Side-chain substitutions in a minibinder against RdgC

The target is the bacterial recombination-associated protein RdgC. Its site consists mostly of helices bearing both hydrophobic and charged side chains, beside a short stretch of strand and loop.

Target sequence: MDLSLVERENVLLGQDFLTWLWFKTDSETVLFSLADKRTFSLQMEQRVSVQGGEGEGLETATVSSPRGELTEAKTGLRTGKKVNKAQLLFTMDQDQWLVQVNAADFGLSGLKTPKISTKDDEGEDTDGKFLEKLFLLERCLEMFDIVFAQFLGLRMSKDWAAETARVKRWIND

Starting binder, 83 residues in three helices: DVKEEIEEEIEILEEKLERVAEELPNAKGKKAYILFFEFMKILRRIELLKAFLESGVNSEEFDVKFPEAKKALRKIMKRINSR

Backbone model:
Amino acid sequence: MDLSLVERENVLLGQDFLTWLWFKTDSETVLFSLADKRTFSLQMEQRVSVQGGEGEGLETATVSSPRGELTEAKTGLRTGKKVNKAQLLFTMDQDQWLVQVNAADFGLSGLKTPKISTKDDEGEDTDGKFLEKLFLLERCLEMFDIVFAQFLGLRMSKDWAAETARVKRWIND
Amino acid sequence: DVKEEIEEEIEILEEKLERVAEELPNAKGKKAYILFFEFMKILRRIELLKAFLESGVNSEEFDVKFPEAKKALRKIMKRINSR
């Protein structure tokens, strides 16, 4: 298999994922479940970057992603651009994670976790702080992977054509 | 102690990553997407653990920059082929 072919499919897959995710989260809060049946919600926040074209014809537009008033962002989608970068807010109970996702490589950046609860005045409990922070970081990856796996399952199913039609209607509204 | 356990986990994950990378060139269709998803999951976790070891718990904003998938896969295949 040609590795360049895998990379090209990756960029398209990531753009399809973020565009689909914007569609899903624009109209209502979407809930997902962890393996232990705890739920989390996902919102697309603050900044969405849309991209179209290739090579020398590459065009990129960055817009804010407030709910309900995204006419300029949707204009990019209507011309065939897809979401290339997005900021995601994961919420579980009182805890929030913030992370930016890049479609090109599914790269995560600017990851913010909830604050750790381990006491500062007990210096010998350094392992507890370390393990708590690691747990919070791994939780973010787990939530992201659950959301992406759900998308991938849909993307590889016969239901994708119907979902694409719904996304297209949303883009043109 | 905890650091050493994390370093051992990284080694285990790197071995798993190599096995997935060896299978990817022969995969087609849905299988290729599934294997690529698994490759990215493992790679992302390895990079998170490495970045965490370097930055420690006191980092208020933790930033992990994952390598490009194509570049990472080529690097691993090059290593495998040089054995």
């Amino acid at each position: 298999m040609d590795l360049s072919l895998v990379e090209r499919e990756n960029v398209l897959l990531g753009q399809d994922f973020l565009t689909w995710l914007w569609f899903k989260t624009d109209s209502e809060t979407v809930l997902f479940s962890l393996a232990d049946k705890r739920t989390f919600s996902l919102q697309m926040e603050q900044r969405v970057s849309v991209q179209g074209g290739e090579g020398e014809g590459l065009e990129t537009a960055t817009v804010s992603s407030p709910r309900g008033e995204l006419t300029e962002a949707k204009t990019g989608l209507r011309t065939g651009k897809k979401v290339n970068k997005a900021q995601l807010l994961f919420t579980m109970d009182q805890d929030q994670w913030l992370v930016q996702v890049n479609a090109a490589d599914f790269g995560l950046s600017g990851l913010k976790t909830p604050k750790i609860s381990t006491k500062d005045d007990e210096g010998e409990d350094t392992d507890g702080k370390f393990l708590e922070k690691l747990f919070l970081l791994e939780r973010c990856l787990e939530m992201f992977d659950i959301v992406f796996a759900q998308f991938l399952g849909l993307r590889m199913s016969k239901d994708w054509a119907a979902e694409t039609a719904r996304v297209k209607r949303w883009i043109n509204d | 102690d905890v650091k050493e356990e994390i370093e051992e986990e990284i080694e285990i994950l790197e071995e798993k990553l190599e096995r997935v990378a060896e299978e990817l060139p022969n995969a087609k269709g849905k299988k290729a997407y599934i294997l690529f998803f698994e490759f990215m999951k493992i790679l992302r976790r390895i990079e998170l653990l490495k970045a965490f070891l370097e930055s420690g718990v006191n980092s208020e904003e933790f930033d992990v920059k994952f390598p490009e998938a194509k570049k990472a896969l080529r690097k691993i295949m090059k290593r495998i082929n040089s054995r």

All structures and binding outcomes here come from computation, not experiment. Substitutions are always in the binder, and the residues they contact belong to the target.

1. Phe37Ala and Ser59His are applied to the starting design. Phe37, in helix 2, lies against target Asp145, Phe148, Ala149 and Leu152, while loop residue Ser59 grazes Lys133. Incorporating both is predicted to leave affinity about the same, so neither is kept. Ala37 only brushes Phe148 and Leu152, and His59 remains peripheral, suggesting that the ring at 37 is dispensable.

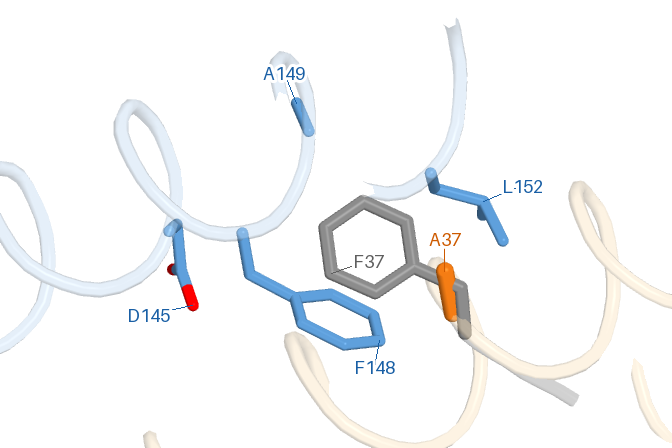
Phe37Ala, with the old side chain gray, the new one orange, and target Asp145, Phe148, Ala149 and Leu152 blue. The close-ups each come from a single predicted structure, whose polar contacts are dashed; the description keeps to bonds found in a majority of the models.

2. Tyr33Arg and Phe62Lys replace two aromatics. Tyr33, in helix 2, hydrogen-bonds to target Glu9 and touches Leu13 and Met156; loop residue Phe62 touches Leu137 and pairs backbones with Leu111. The substitutions appear to impair predicted binding severely and are dropped. Arg33 forms a salt bridge with Glu9 but approaches the positive Arg155, and Lys62 has no stable contact. Either repulsion or loss of the loop's anchor could be responsible.

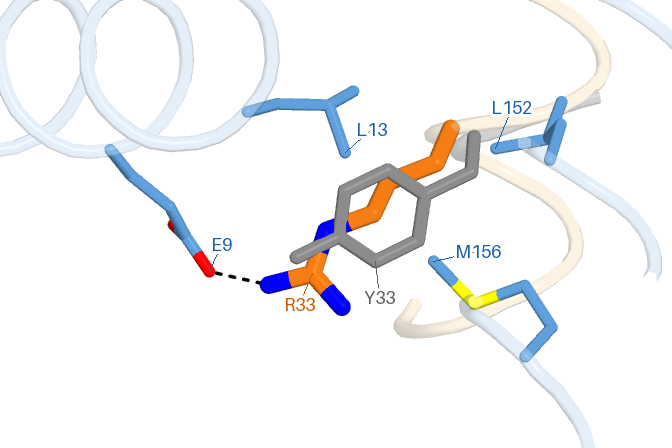
Tyr33Arg beside target Glu9, Leu13, Leu152 and Met156.

3. Lys70Gln changes a helix 3 residue that forms a salt bridge with target Glu7. The prediction is a probably better binder, which becomes the running best. Gln70 still touches Glu7, without the charge pairing, and binder Glu61 now meets target Gly110. These contacts do not clearly explain the gain.

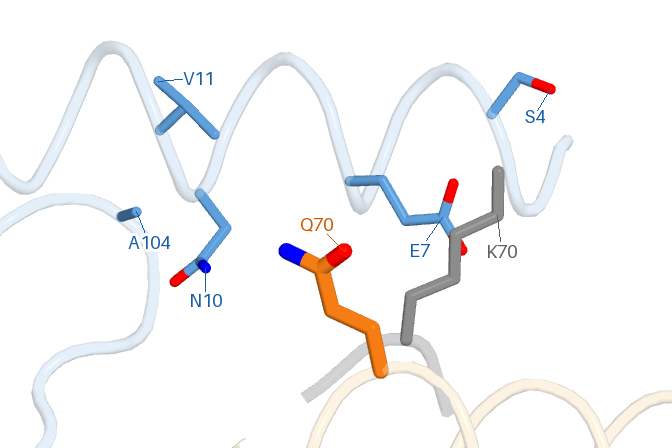
Lys70Gln with target Ser4, Glu7, Asn10, Val11 and Ala104.

4. Phe52Tyr and Phe62Tyr each add a hydroxyl. Phe52, in helix 2, sits among target Phe130, Lys133, Leu134 and Leu137; Phe62 touches Lys133 and Leu137 and pairs backbones with Gly110 and Leu111. In sum, the pair is a computed improvement and is carried forward. Both rings keep their contacts, Tyr52 hydrogen-bonds to the Phe130 backbone, and binder Val57 gains a backbone hydrogen bond to Lys133. Adding polar bonds while preserving ring packing may help, though this design cannot separate the substitutions.

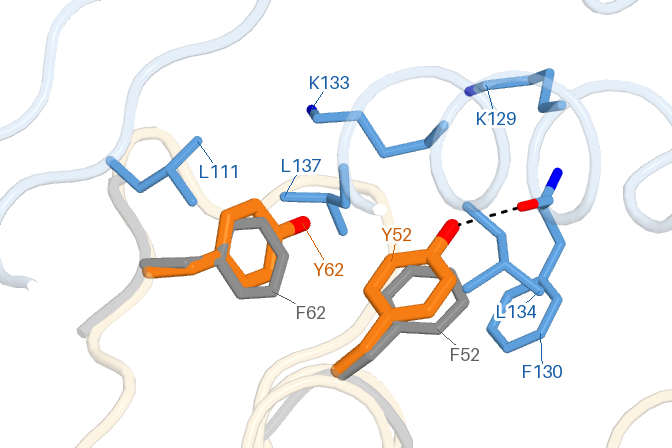
Phe52Tyr and Phe62Tyr among target Leu111, Phe130, Lys133, Leu134 and Leu137.

5. Ile6Thr, Phe37Trp and Arg74Gln alter helices 1, 2 and 3, respectively. Ile6 touches target Phe130 and Leu134, Phe37 covers the patch around Phe148, and Arg74 forms a salt bridge with Glu7. The variant is modelled as about as strong as the running best and is set aside. Thr6 makes only slight contact, Trp37 covers the same patch, and Gln74 loses the bridge. New contacts, from binder Leu53 to target Phe130 and binder Gln70 to target Asp105, may offset the losses.

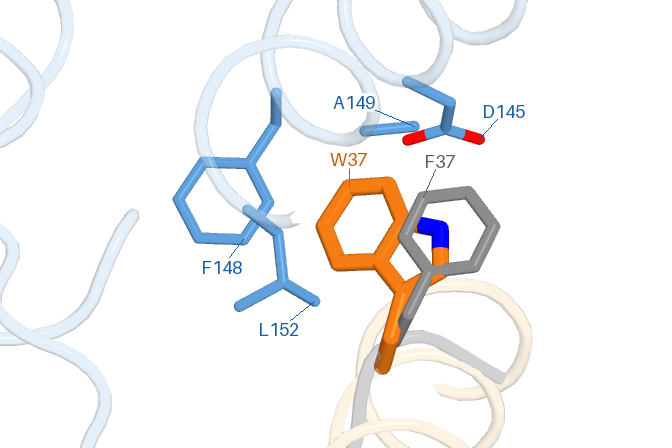
Phe37Trp against target Asp145, Phe148, Ala149 and Leu152.

6. Val2Pro, Val57Pro and Arg74Asp come together. Val2, in helix 1, touches target Asp127, Phe130 and Leu131; loop residue Val57 meets Lys129, Phe130 and Lys133; Arg74 pairs with Glu7. Incorporating them is not expected to alter affinity appreciably, and the running best stands. The prolines retain part of the packing, while Asp74 has no lasting contact. The Glu7 salt bridge again seems expendable.

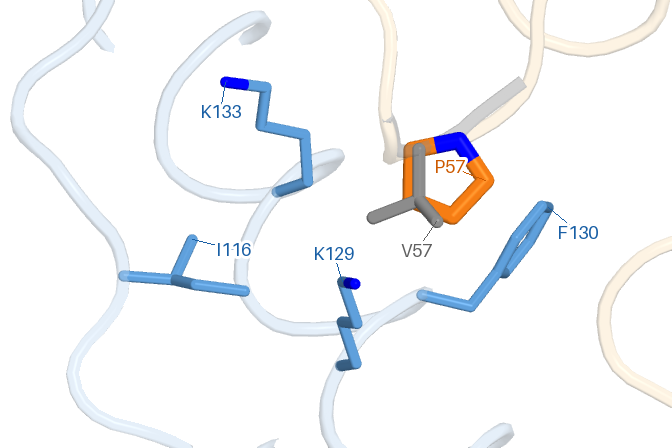
Val57Pro near target Ile116, Lys129, Phe130 and Lys133.

7. Arg44Ile replaces a helix 2 residue that rests on target Leu108 and Phe144 and forms a salt bridge with Asp145. It appears to impair modelled binding and is discarded. Ile44 reaches only Leu141. Arginine probably suits this position because its long chain lies along hydrophobic residues while its charged tip reaches the carboxylate.

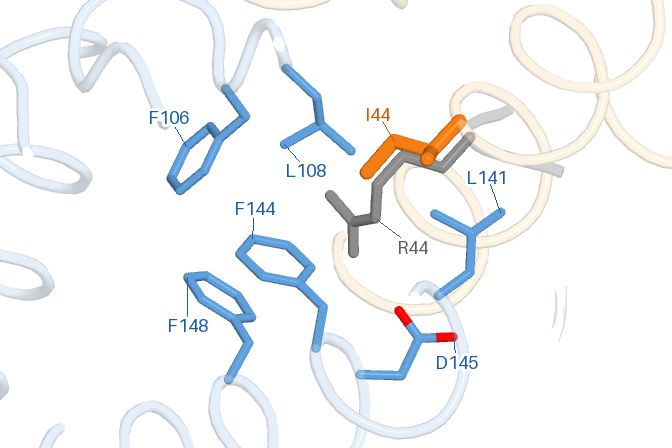
Arg44Ile with target Leu108, Leu141, Phe144 and Asp145.

8. Phe37Arg is combined with Met77Leu and Asn81Ser. Phe37 covers the patch that includes target Asp145, whereas Met77 and Asn81, in helix 3, have no stable partners. Computation marks this as probably a better binder, and all three are carried forward. Arg37 forms a salt bridge with Asp145 while still touching Ala149 and Leu152, Leu77 meets Phe106, and Ser81 hydrogen-bonds to the Glu9 backbone. Charge pairing and a more engaged helix 3 may both contribute.

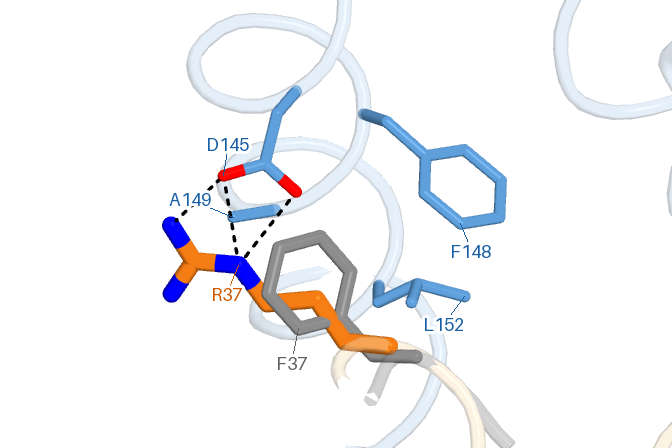
Phe37Arg beside target Asp145, Phe148, Ala149 and Leu152.

9. Val57Tyr enlarges the loop residue that contacts target Lys129, Phe130 and Lys133. Overall, it is predicted to be neutral and is not kept. Tyr57 touches only Phe130, which loses its contacts with binder Lys3 and Ile6. The ring may simply trade one set of contacts for another.

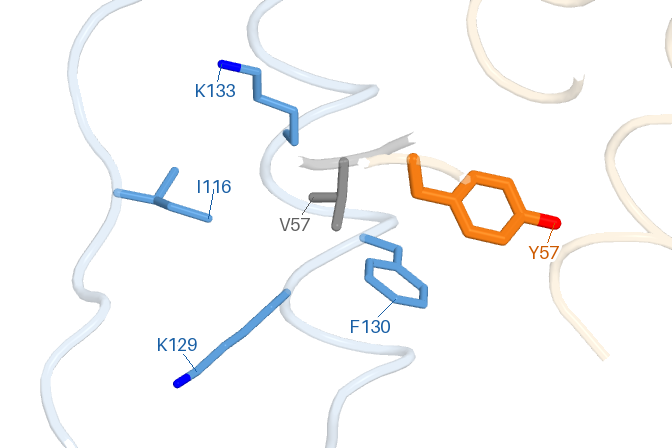
Val57Tyr near target Ile116, Lys129, Phe130 and Lys133.

10. Phe36Leu and Val64Tyr alter helix 2 and the loop. Phe36 nestles among target Leu13, Phe106, Phe148 and Leu152; Val64 touches Leu108 and pairs with its backbone. Against the running best, this variant is modelled as much the weaker binder and is dropped. Leu36 holds no contact, and Tyr64 meets Leu111 and Leu137 but loses the backbone pairing. Either loss could matter.

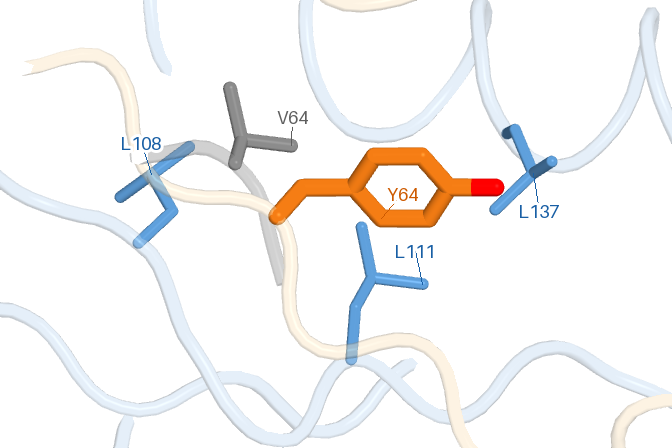
Val64Tyr with target Leu108, Leu111 and Leu137.

11. Phe36Val alone removes the ring from among target Leu13, Phe106, Phe148 and Leu152. Incorporating it is predicted to reduce affinity sharply, so Phe36 stays. Val36 reaches only Leu152, and binder contacts with target Arg155 and Asp105 also disappear. Together with the leucine variant, this suggests that smaller aliphatic side chains cannot span the hydrophobic cluster.

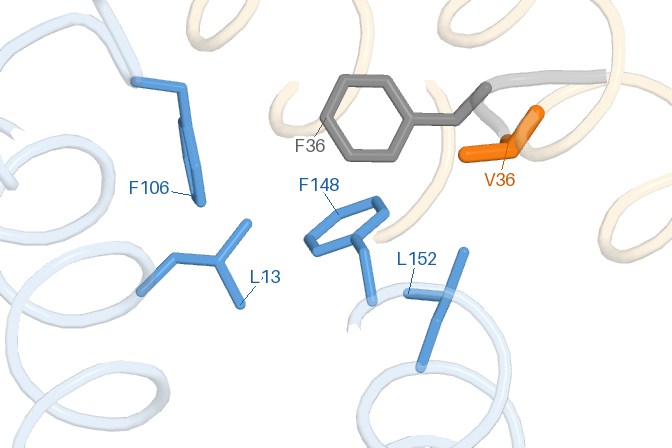
Phe36Val among target Leu13, Phe106, Phe148 and Leu152.

12. Met40Ser accompanies Phe66Tyr. Met40, in helix 2, touches target Phe148, and loop residue Phe66 lies over Asp105 and Gly107. The pair appears to impair computed binding and is rejected. Tyr66 keeps those contacts and adds a hydrogen bond to the Phe106 backbone, but Ser40 disengages, and binder Phe36 loses Phe148 and Leu152. Looser hydrophobic packing is a plausible cause, although neither substitution is tested alone.

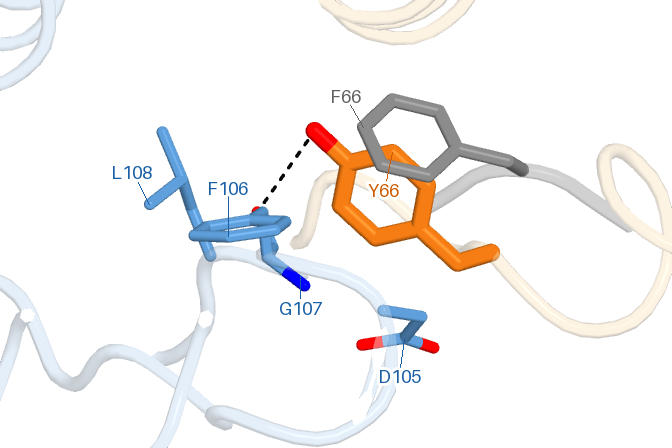
Phe66Tyr along target Asp105, Phe106, Gly107 and Leu108.

13. Lys30Arg changes a helix 2 residue resting on target Met156. The predicted result is a neutral change, and Lys30 stays. Arg30 makes the same contact, probably because both long, positive side chains offer methionine a similar surface.

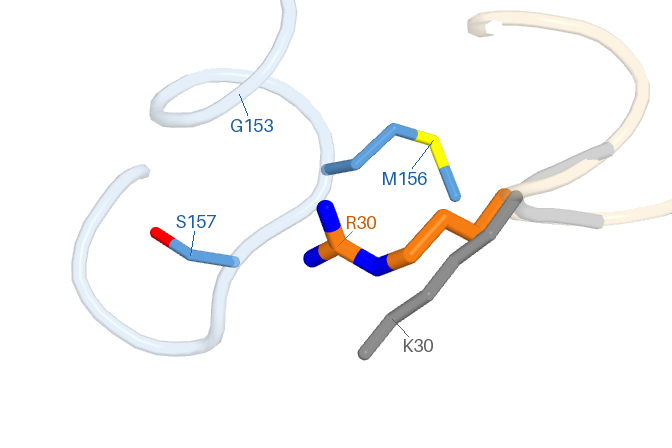
Lys30Arg near target Gly153, Met156 and Ser157.

14. Tyr33Phe and Leu49Gln both fall in helix 2. Tyr33 touches target Leu152 and Met156 and hydrogen-bonds to Arg155; Leu49 touches Leu134. The variant is modelled as neither clearly stronger nor weaker, and the running best stands. Phe33 keeps the packing without the hydrogen bond, while Gln49 exchanges Leu134 for a hydrogen bond to Glu138. The effects may be small or may cancel.

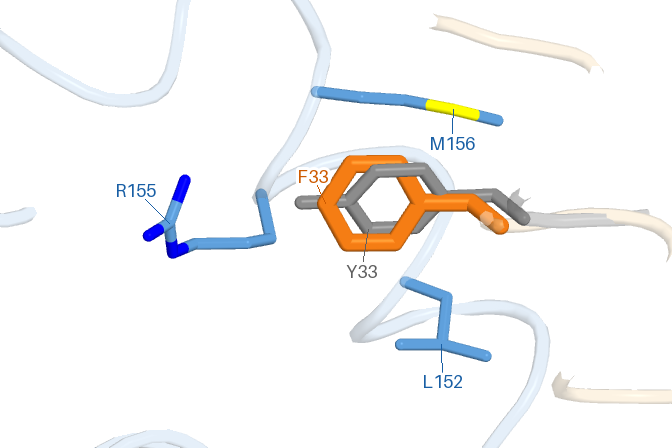
Tyr33Phe with target Leu152, Arg155 and Met156.

15. Tyr52Phe reverts the residue that hydrogen-bonds to the target Phe130 backbone. Incorporating it is expected to leave affinity about the same, so Tyr52 remains. Phe52 loses the bond but still contacts Phe130, Lys133, Leu134 and Leu137. The ring seems to matter more than its hydroxyl, hinting that Tyr62 contributes to the gain in design 4, though the surrounding sequence now differs.

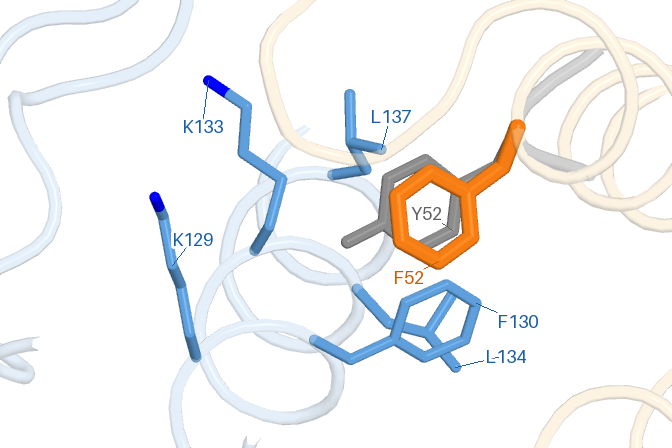
Tyr52Phe among target Lys129, Phe130, Lys133, Leu134 and Leu137.

The overall best is design 8, which carries Phe37Arg, Phe52Tyr, Phe62Tyr, Lys70Gln, Met77Leu and Asn81Ser. It is predicted to bind far better than the starting design, with a confidently modelled interface.

Final sequence: DVKEEIEEEIEILEEKLERVAEELPNAKGKKAYILFREFMKILRRIELLKAYLESGVNSEEYDVKFPEAQKALRKILKRISSR

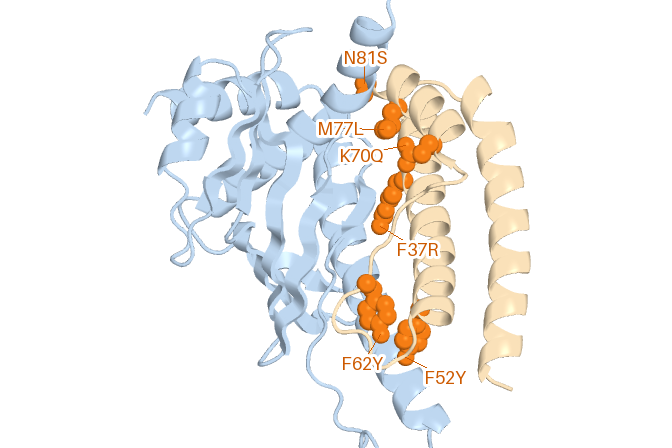
The final complex, with the target pale blue, the binder pale orange and side chains that differ from the start as orange spheres.

Against this target, the predictions favor a helix 2 that combines hydrophobic packing with positive charge: phenylalanine at 36 in the cluster around target Phe106 and Phe148, probably supported by methionine at 40, and arginine at 44 paired with target Asp145. Either phenylalanine or tyrosine serves at 52. In the loop, they favor backbone pairing with target Leu108, Gly110 and Leu111, obtained with tyrosine at 62 and valine at 64. Glutamine is preferred to lysine at 70, and binder Arg37, Leu77 and Ser81 are favored as a group.

The predictions argue against shrinking binder Phe36 or replacing Arg44 with a short hydrophobic side chain. Less certainly, because these changes come in pairs, they also disfavor positive charges at 33 and 62, a small polar residue at 40 and a bulky ring at 64.